Edits to a nanobody directed at ribosomal protein L7ae

The surface that the nanobody covered on its target, the 50S ribosomal protein L7ae from Negativicutes, comprised a short strand, the loop leading into it, and two helices, one of them at the end of the chain. All structures and binding effects described here were computed, and none was measured. Residues are numbered sequentially along each chain, without an antibody numbering scheme.

Target sequence: MNDQKLASLLGLAQKAGKIASGELSVEKAVKSGKARLIIIASDSSDGTKKKYRDMSQYYQVPLHEVLTKQQLGNCIGKEYRAALTIVDKGFSNAVLKALMQ

Starting nanobody: QVQLQESGGGSVQAGGSLKLSCAASGRTTNFAFMGWFRQAPGQDREFVATILRDGTAIYADSVKGRFTISRDNAKNTGYLQMNSLKPEDTAVYYCAALESVVYVSRESYPYWGQGTQVTVSS

The predicted pose of the binder on its target:
């Protein structure tokens, strides 16, 4: 139920051009200060999860783990995605609210 | 190691205001999230509001526009200004804090206060 709401919000954010997805794009958005929330797939490898946890901690960008790589890709109309980030404060706040309720 | 102490609860008539405080002790860390949850008798604990280190505030729909969350990072203290109180706001209010931005969720709050009673009579 919360996963469906999250997937819908991610799809809306992608349609608005506010998602960076894929390893290089997420890294660029985080290092440039544009990333507001990182989402990683639950079935990502331990090495991938560690990479994004370290990035989240160093740059102080909130991180949430949810869905599969296939589901994350599908949310944004793409193939498998291990990670994506929201680069808009409004969409990020909407997702954070859903995570707290 | 970390303790949260709520204060400012009490009884008020509908339409009134109260301000809750949450003082953290045991360390001076700047929590990533400080938030408030509430629980009425016989009900599940529900989210009220949270405030991030950078001042971003997030509210439950039931309180948006009436409640204002804030924090003083230097004092390790969070606040909840509650205006236009309704009998439905009657509950024990719990402060909660999350040190880290990693794996943020409702379930990841490790630190909770003991609660402060808010009673709103009609």

In the starting model, the binder's CDR3 loop ran along the target strand at L63 and H64 and reached the helix carrying target R53 and Q57. CDR2 and nearby framework residues lay against the target's final helix, from K89 to M100. Each round was made from the best design so far and compared with it.

Round 1. With V102S in place, the binder was predicted to roughly match the starting design. Binder V102, in CDR3, had rested against target R53 and Q57. The serine stayed against R53 and formed hydrogen bonds to its backbone and to target S56. Next door, binder V104 gained contact with target L63, while binder Y103 lost its backbone hydrogen bond to L63 and its packing against L63 and E65. Gains and losses may have cancelled out, and the edit was not kept.

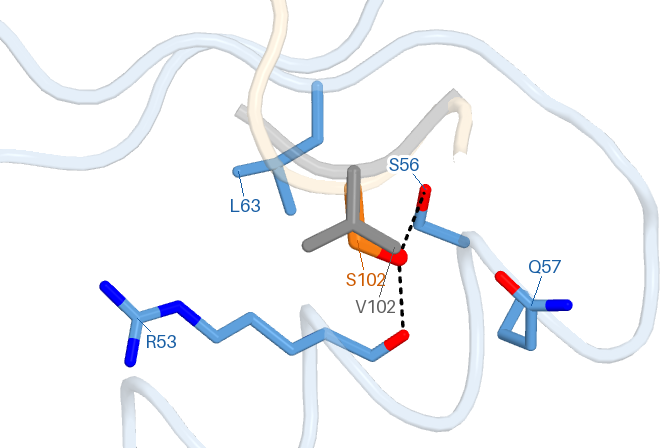
V102S near target R53, S56, Q57 and L63, with the old side chain in gray, the new one in orange and target residues in blue. Only one of the repeated predictions is pictured each time, with dashes for its possible hydrogen bonds; a bond that most other predictions lack is treated as absent in the text.

Round 2. Bearing the Y59V substitution, the binder was expected to bind with essentially unchanged strength. This CDR2 position only grazed target K97, whether it held tyrosine or valine, so the aromatic ring probably contributed little to the interface. The starting design remained the best design so far.

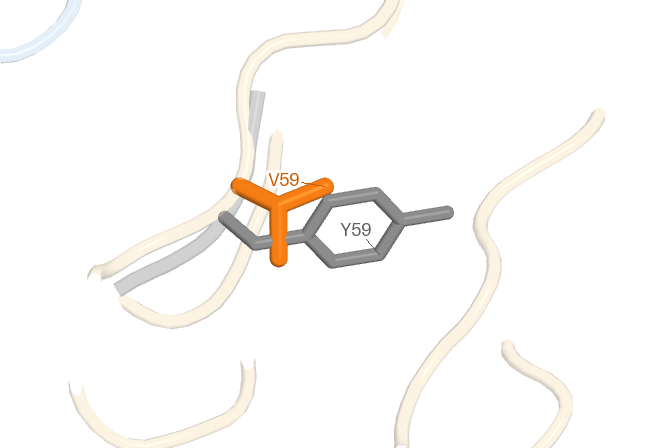
Close-up of Y59V, with no target residue near enough to be drawn.

Round 3. The V101L variant's predicted engagement with the target remained about steady. Like the valine, the leucine in CDR3 lay against target Q60, V61 and P62 and made a backbone hydrogen bond with L63, although neighbouring binder S100 lost its hydrogen bond to target Q57. The site apparently accommodated either aliphatic side chain without rewarding the extra carbon. Valine was retained.

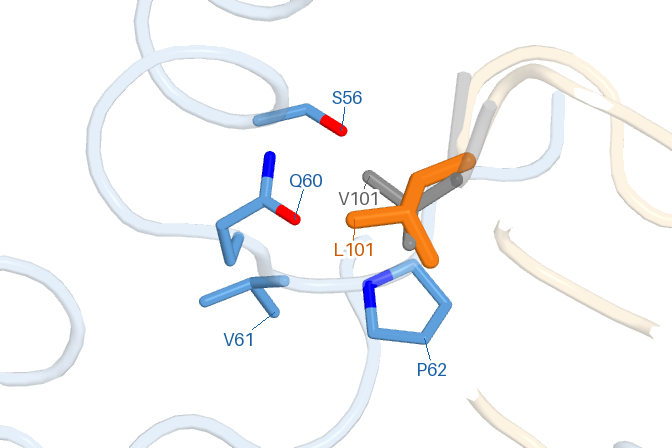
V101L beside target S56, Q60, V61 and P62.

Round 4. Following S108G, the binder was predicted to bind more weakly. Neither residue at this CDR3 position made lasting contact with the target, yet the surrounding contacts shifted. Binder V101 left target P62 for S56, binder Y103 traded packing against target L63 and E65 for H64, and binder T50 reached target M100. Glycine allows more backbone freedom than serine, so it may have loosened the loop that positioned the strand contacts. The edit was dropped.

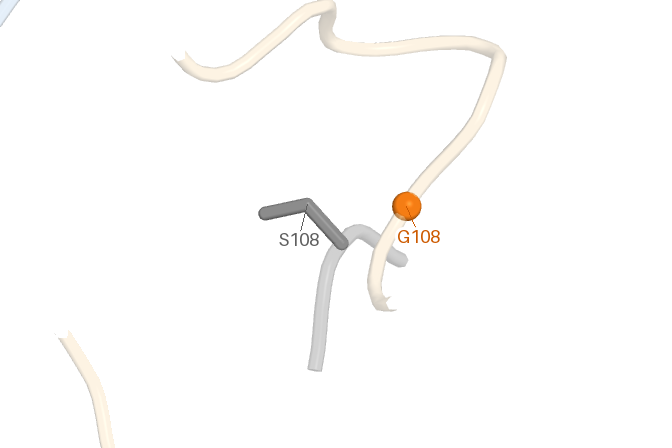
Close-up of S108G, where no target residue lies close enough to appear.

Round 5. T56Y gave a much worse predicted binder. The threonine, in CDR2, had lain against target K89 and formed a hydrogen bond with it, whereas the tyrosine made the same kinds of contact with target N93, a helical turn further on. Binder T50 gained contact with target M100, but binder F47 lost target Q101, and binder V102 lost target R53 and Q57. Losses so far apart suggested that the bulky ring had nudged the whole nanobody out of its fit. Threonine stayed.

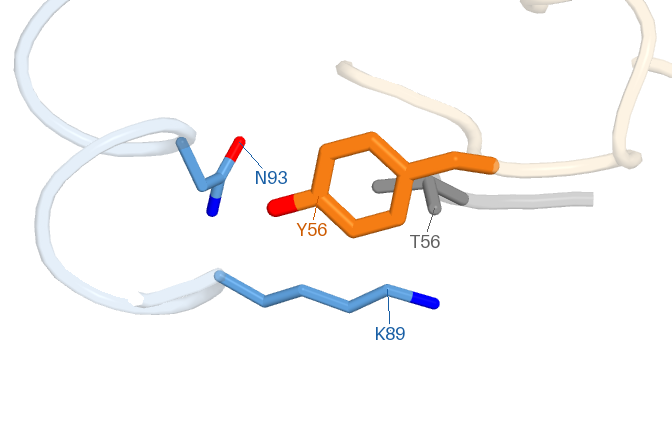
T56Y alongside target K89 and N93.

Round 6. With L52V and S105D in place, the binder was predicted to underperform the best design so far. Position 52, in CDR2, had no persistent target contact before or after. Binder S105, in CDR3, had only brushed target H64, L99 and M100, and the aspartate settled against H64. A charge beside these partly nonpolar residues may have been unfavorable, or the shorter residue at 52 may have supported CDR2 less well. The effects could not be separated, and neither edit was kept.

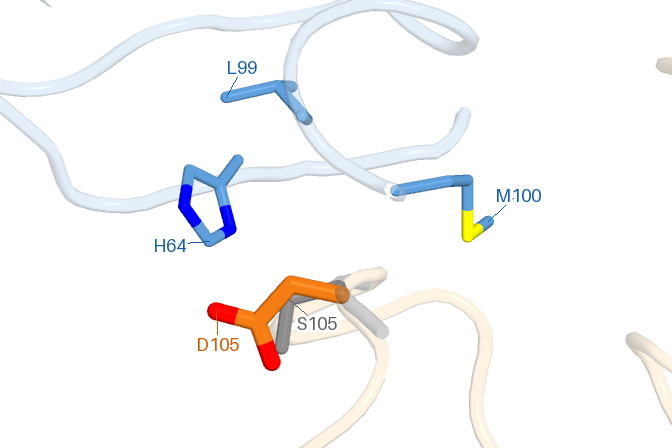
S105D with target H64, L99 and M100.

Round 7. Bearing the L52V and R106W substitutions, the binder was expected to bind the target less strongly. Position 52 again stayed clear of the target. Binder R106, in CDR3, had leaned on target M100 and made a backbone hydrogen bond with L99; the tryptophan preserved the M100 contact but lost the bond. A rigid ring in place of a flexible chain could have displaced the backbone, although L52V, shared with the previous round, might also have been responsible. Both edits were discarded.

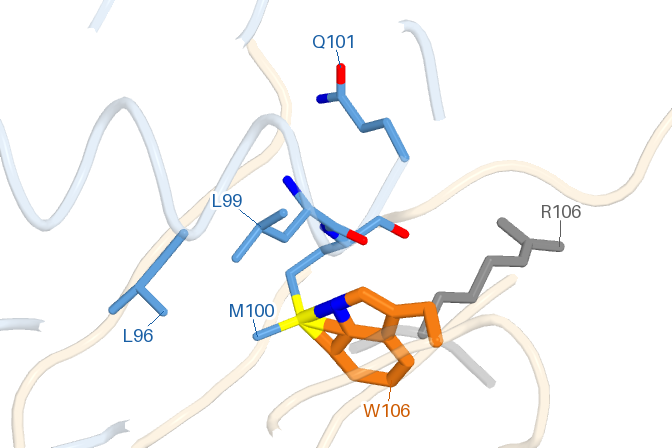
R106W near target L96, L99, M100 and Q101.

Round 8. The S105L variant's predicted engagement with the target faded. The leucine pressed against target H64, which the serine had merely skimmed, and binder T50 gained contact with target M100. However, binder V104 lost its packing against target P62, and binder R106 lost both its backbone bond to target L99 and its contact with M100. Because this edit came alone, it suggested that a larger side chain at 105 levered its neighbours away from the target. Serine was retained.

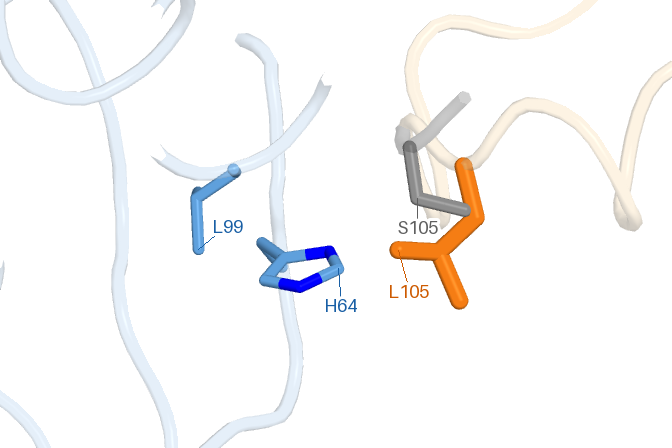
S105L next to target H64 and L99.

Round 9. Following I58Q, the binder was predicted to bind far more weakly. The isoleucine, in CDR2, had nestled against L96 and K97 on the target's final helix. The glutamine variant could not be placed on the target with confidence, so its contacts were unknown. A branched hydrocarbon suits a leucine and the aliphatic stem of a lysine, and a polar amide was probably a poor substitute. The starting design was still the best design so far.

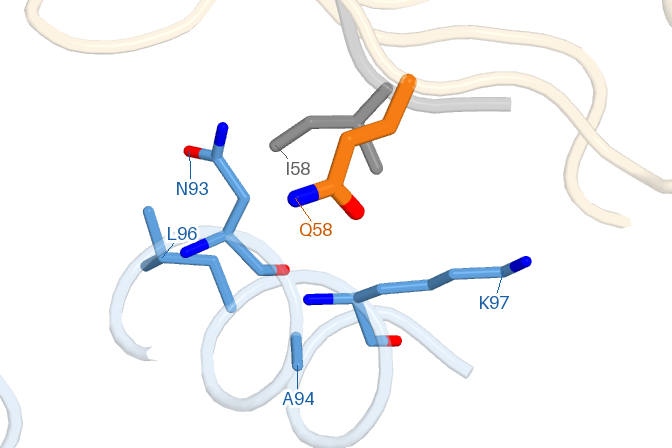
I58Q with target N93, A94, L96 and K97.

Round 10. Y103S gave a better predicted binder. The tyrosine, in CDR3, had formed hydrogen bonds with target R53 and E65, lain against both of them and L63, and shared a backbone hydrogen bond with L63. The serine kept only a glancing contact with L63, so the contacts did not explain the gain. One possibility was that fitting the large ring among charged side chains had cost more than its interactions returned. Y103S was carried forward, making this variant the best design so far.

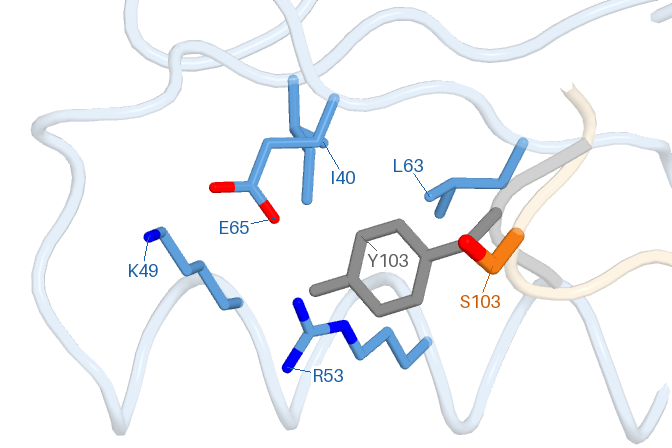
Y103S amid target I40, K49, R53, L63 and E65.

Round 11. With L52I and R53A in place, the binder was predicted to fall short of the best design so far. Both edits were in CDR2. Binder L52 had by then come into marginal contact with target P62 and L96, and the isoleucine grazed only L96. Binder R53 had formed a hydrogen bond with target Q60, which alanine could neither reach nor replace. That loss was a plausible cause, but no variant isolated it, and the pair was dropped.

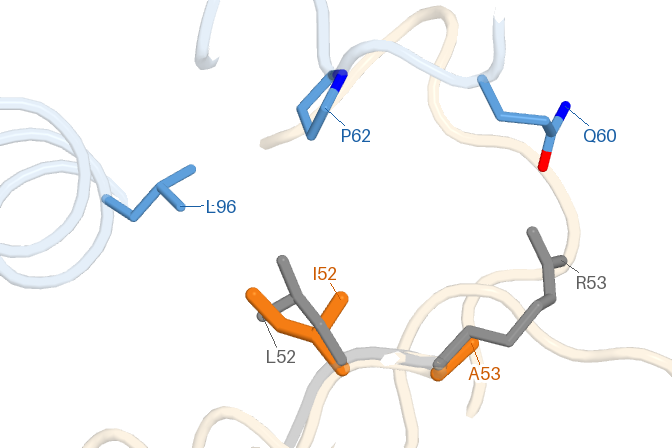
L52I and R53A near target Q60, P62 and L96.

Round 12. Bearing the V102Q and S105L substitutions, the binder was expected to bind far less strongly. Binder V102 had been seated against target R53, S56 and Q57, of which the glutamine retained only R53. The leucine again met target H64, and binder T50 again reached target M100, while binder R106 lost its backbone bond to target L99 and binder Y109 lost M100. This resembled the disturbance in round 8, and the long glutamine may have added to it. Polarity alone at 102 was an unlikely cause, since serine had been tolerated. Neither edit was kept.

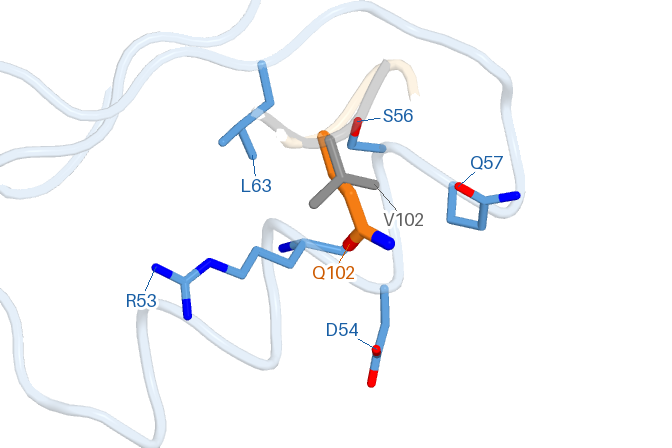
V102Q beside target R53, D54, S56, Q57 and L63.

Round 13. The I58S variant's predicted engagement with the target fell sharply. In the best design so far, binder I58 lay across target N93, L96 and K97; with serine, no reliable binding arrangement emerged. A small polar residue had thus fared as poorly as the longer glutamine, which pointed to a need for nonpolar bulk against this helix. Isoleucine stayed.

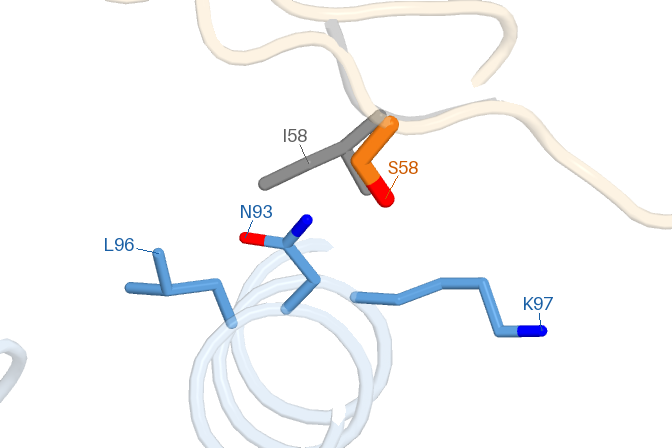
I58S laid onto the earlier design's pose, with target N93, L96 and K97.

Round 14. Following E107R and Y109F, both in CDR3, the binder was predicted to bind more strongly. Position 107 reversed its charge but held no steady contact with the target in either form. At 109, phenylalanine rested against target M100 as tyrosine had. Removing the hydroxyl may have suited the nonpolar methionine, but the contacts were unchanged and neither edit could be credited alone. Both were carried forward with Y103S.

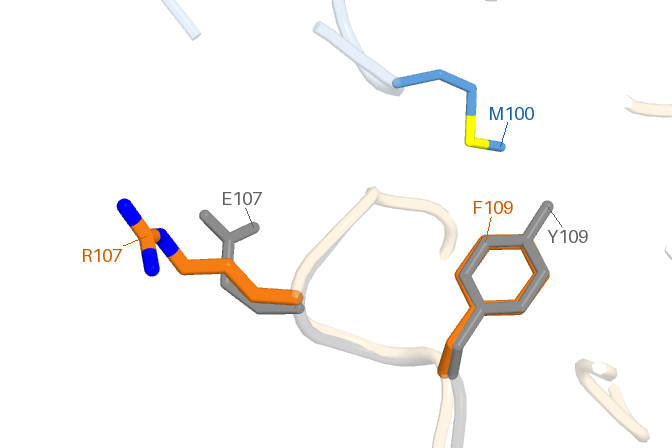
Y109F and E107R, shown with target M100.

Round 15. N30S with P110E gave a better predicted binder. Neither position 30, in CDR1, nor position 110, in CDR3, engaged the target consistently before or after, so the contacts offered no explanation. An indirect effect on loop shape was conceivable, particularly since replacing proline frees the backbone. The pair joined the earlier retained edits in the best design so far.

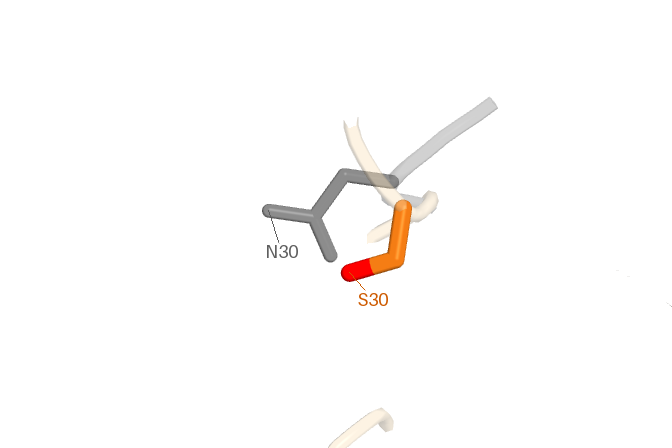
Close-up of N30S, with no target residue within drawing range.

Round 16. With S105D and F109K in place, the binder was predicted to underperform the best design so far by a wide margin. It also adopted a different pose. Binder position 105 left the neighbourhood of target H64, L99 and M100 and only grazed target N74, while the lysine at 109 made no lasting contact where phenylalanine had met M100. Placing charges around the methionine may have disfavored the original pose, although the share of each edit was unresolved. Both were discarded.

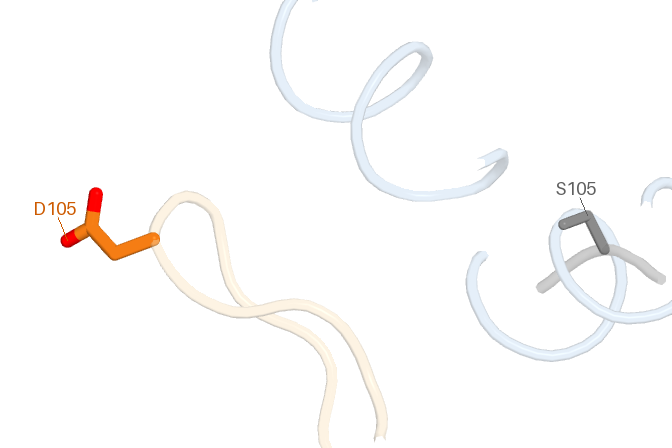
S105D with the old binder laid onto the new pose, where no target residue is close enough to be drawn.

The best design overall was that of round 15, which carried N30S, Y103S, E107R, Y109F and P110E. It was predicted to bind far better than the starting nanobody, and its interface was modelled with confidence.

Final nanobody: QVQLQESGGGSVQAGGSLKLSCAASGRTTSFAFMGWFRQAPGQDREFVATILRDGTAIYADSVKGRFTISRDNAKNTGYLQMNSLKPEDTAVYYCAALESVVSVSRRSFEYWGQGTQVTVSS

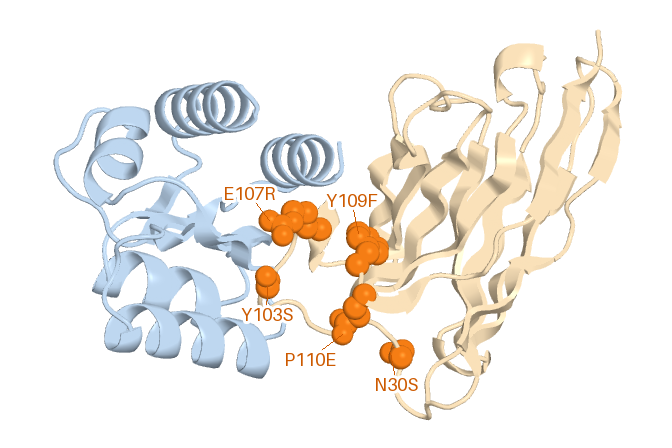
The whole final complex, with the target in pale blue, the binder in pale orange and the side chains that differ from the start as orange spheres.

The predictions favored a binder that covered the target's final helix with nonpolar side chains and paired its backbone with the target strand. The clearest preference was for isoleucine at binder position 58, against target N93, L96 and K97. Target M100 was surrounded by binder F33, F47, R106 and an aromatic residue at 109. Binder V101 and V104 made backbone hydrogen bonds with target L63 and lay against P62; leucine was tolerated at 101, and valine or serine suited 102. The final model also held polar links from binder R53 to target Q60, binder S100 to target Q57, binder D61 to target K97 and the binder R106 backbone to target L99, though the edits did not establish their separate worth.

Small hydroxyl-bearing residues were favored elsewhere on the binder: serine over tyrosine at 103, serine over leucine at 105, and threonine over tyrosine at 56. The predictions argued against polar replacements at 58, glycine at 108 and, less certainly because those edits came in pairs, changes at 52 and 53, tryptophan at 106 and charges at 105 or 109. Extra contacts were no guarantee of better predicted binding, and the favored edits all left the nonpolar core of the interface intact.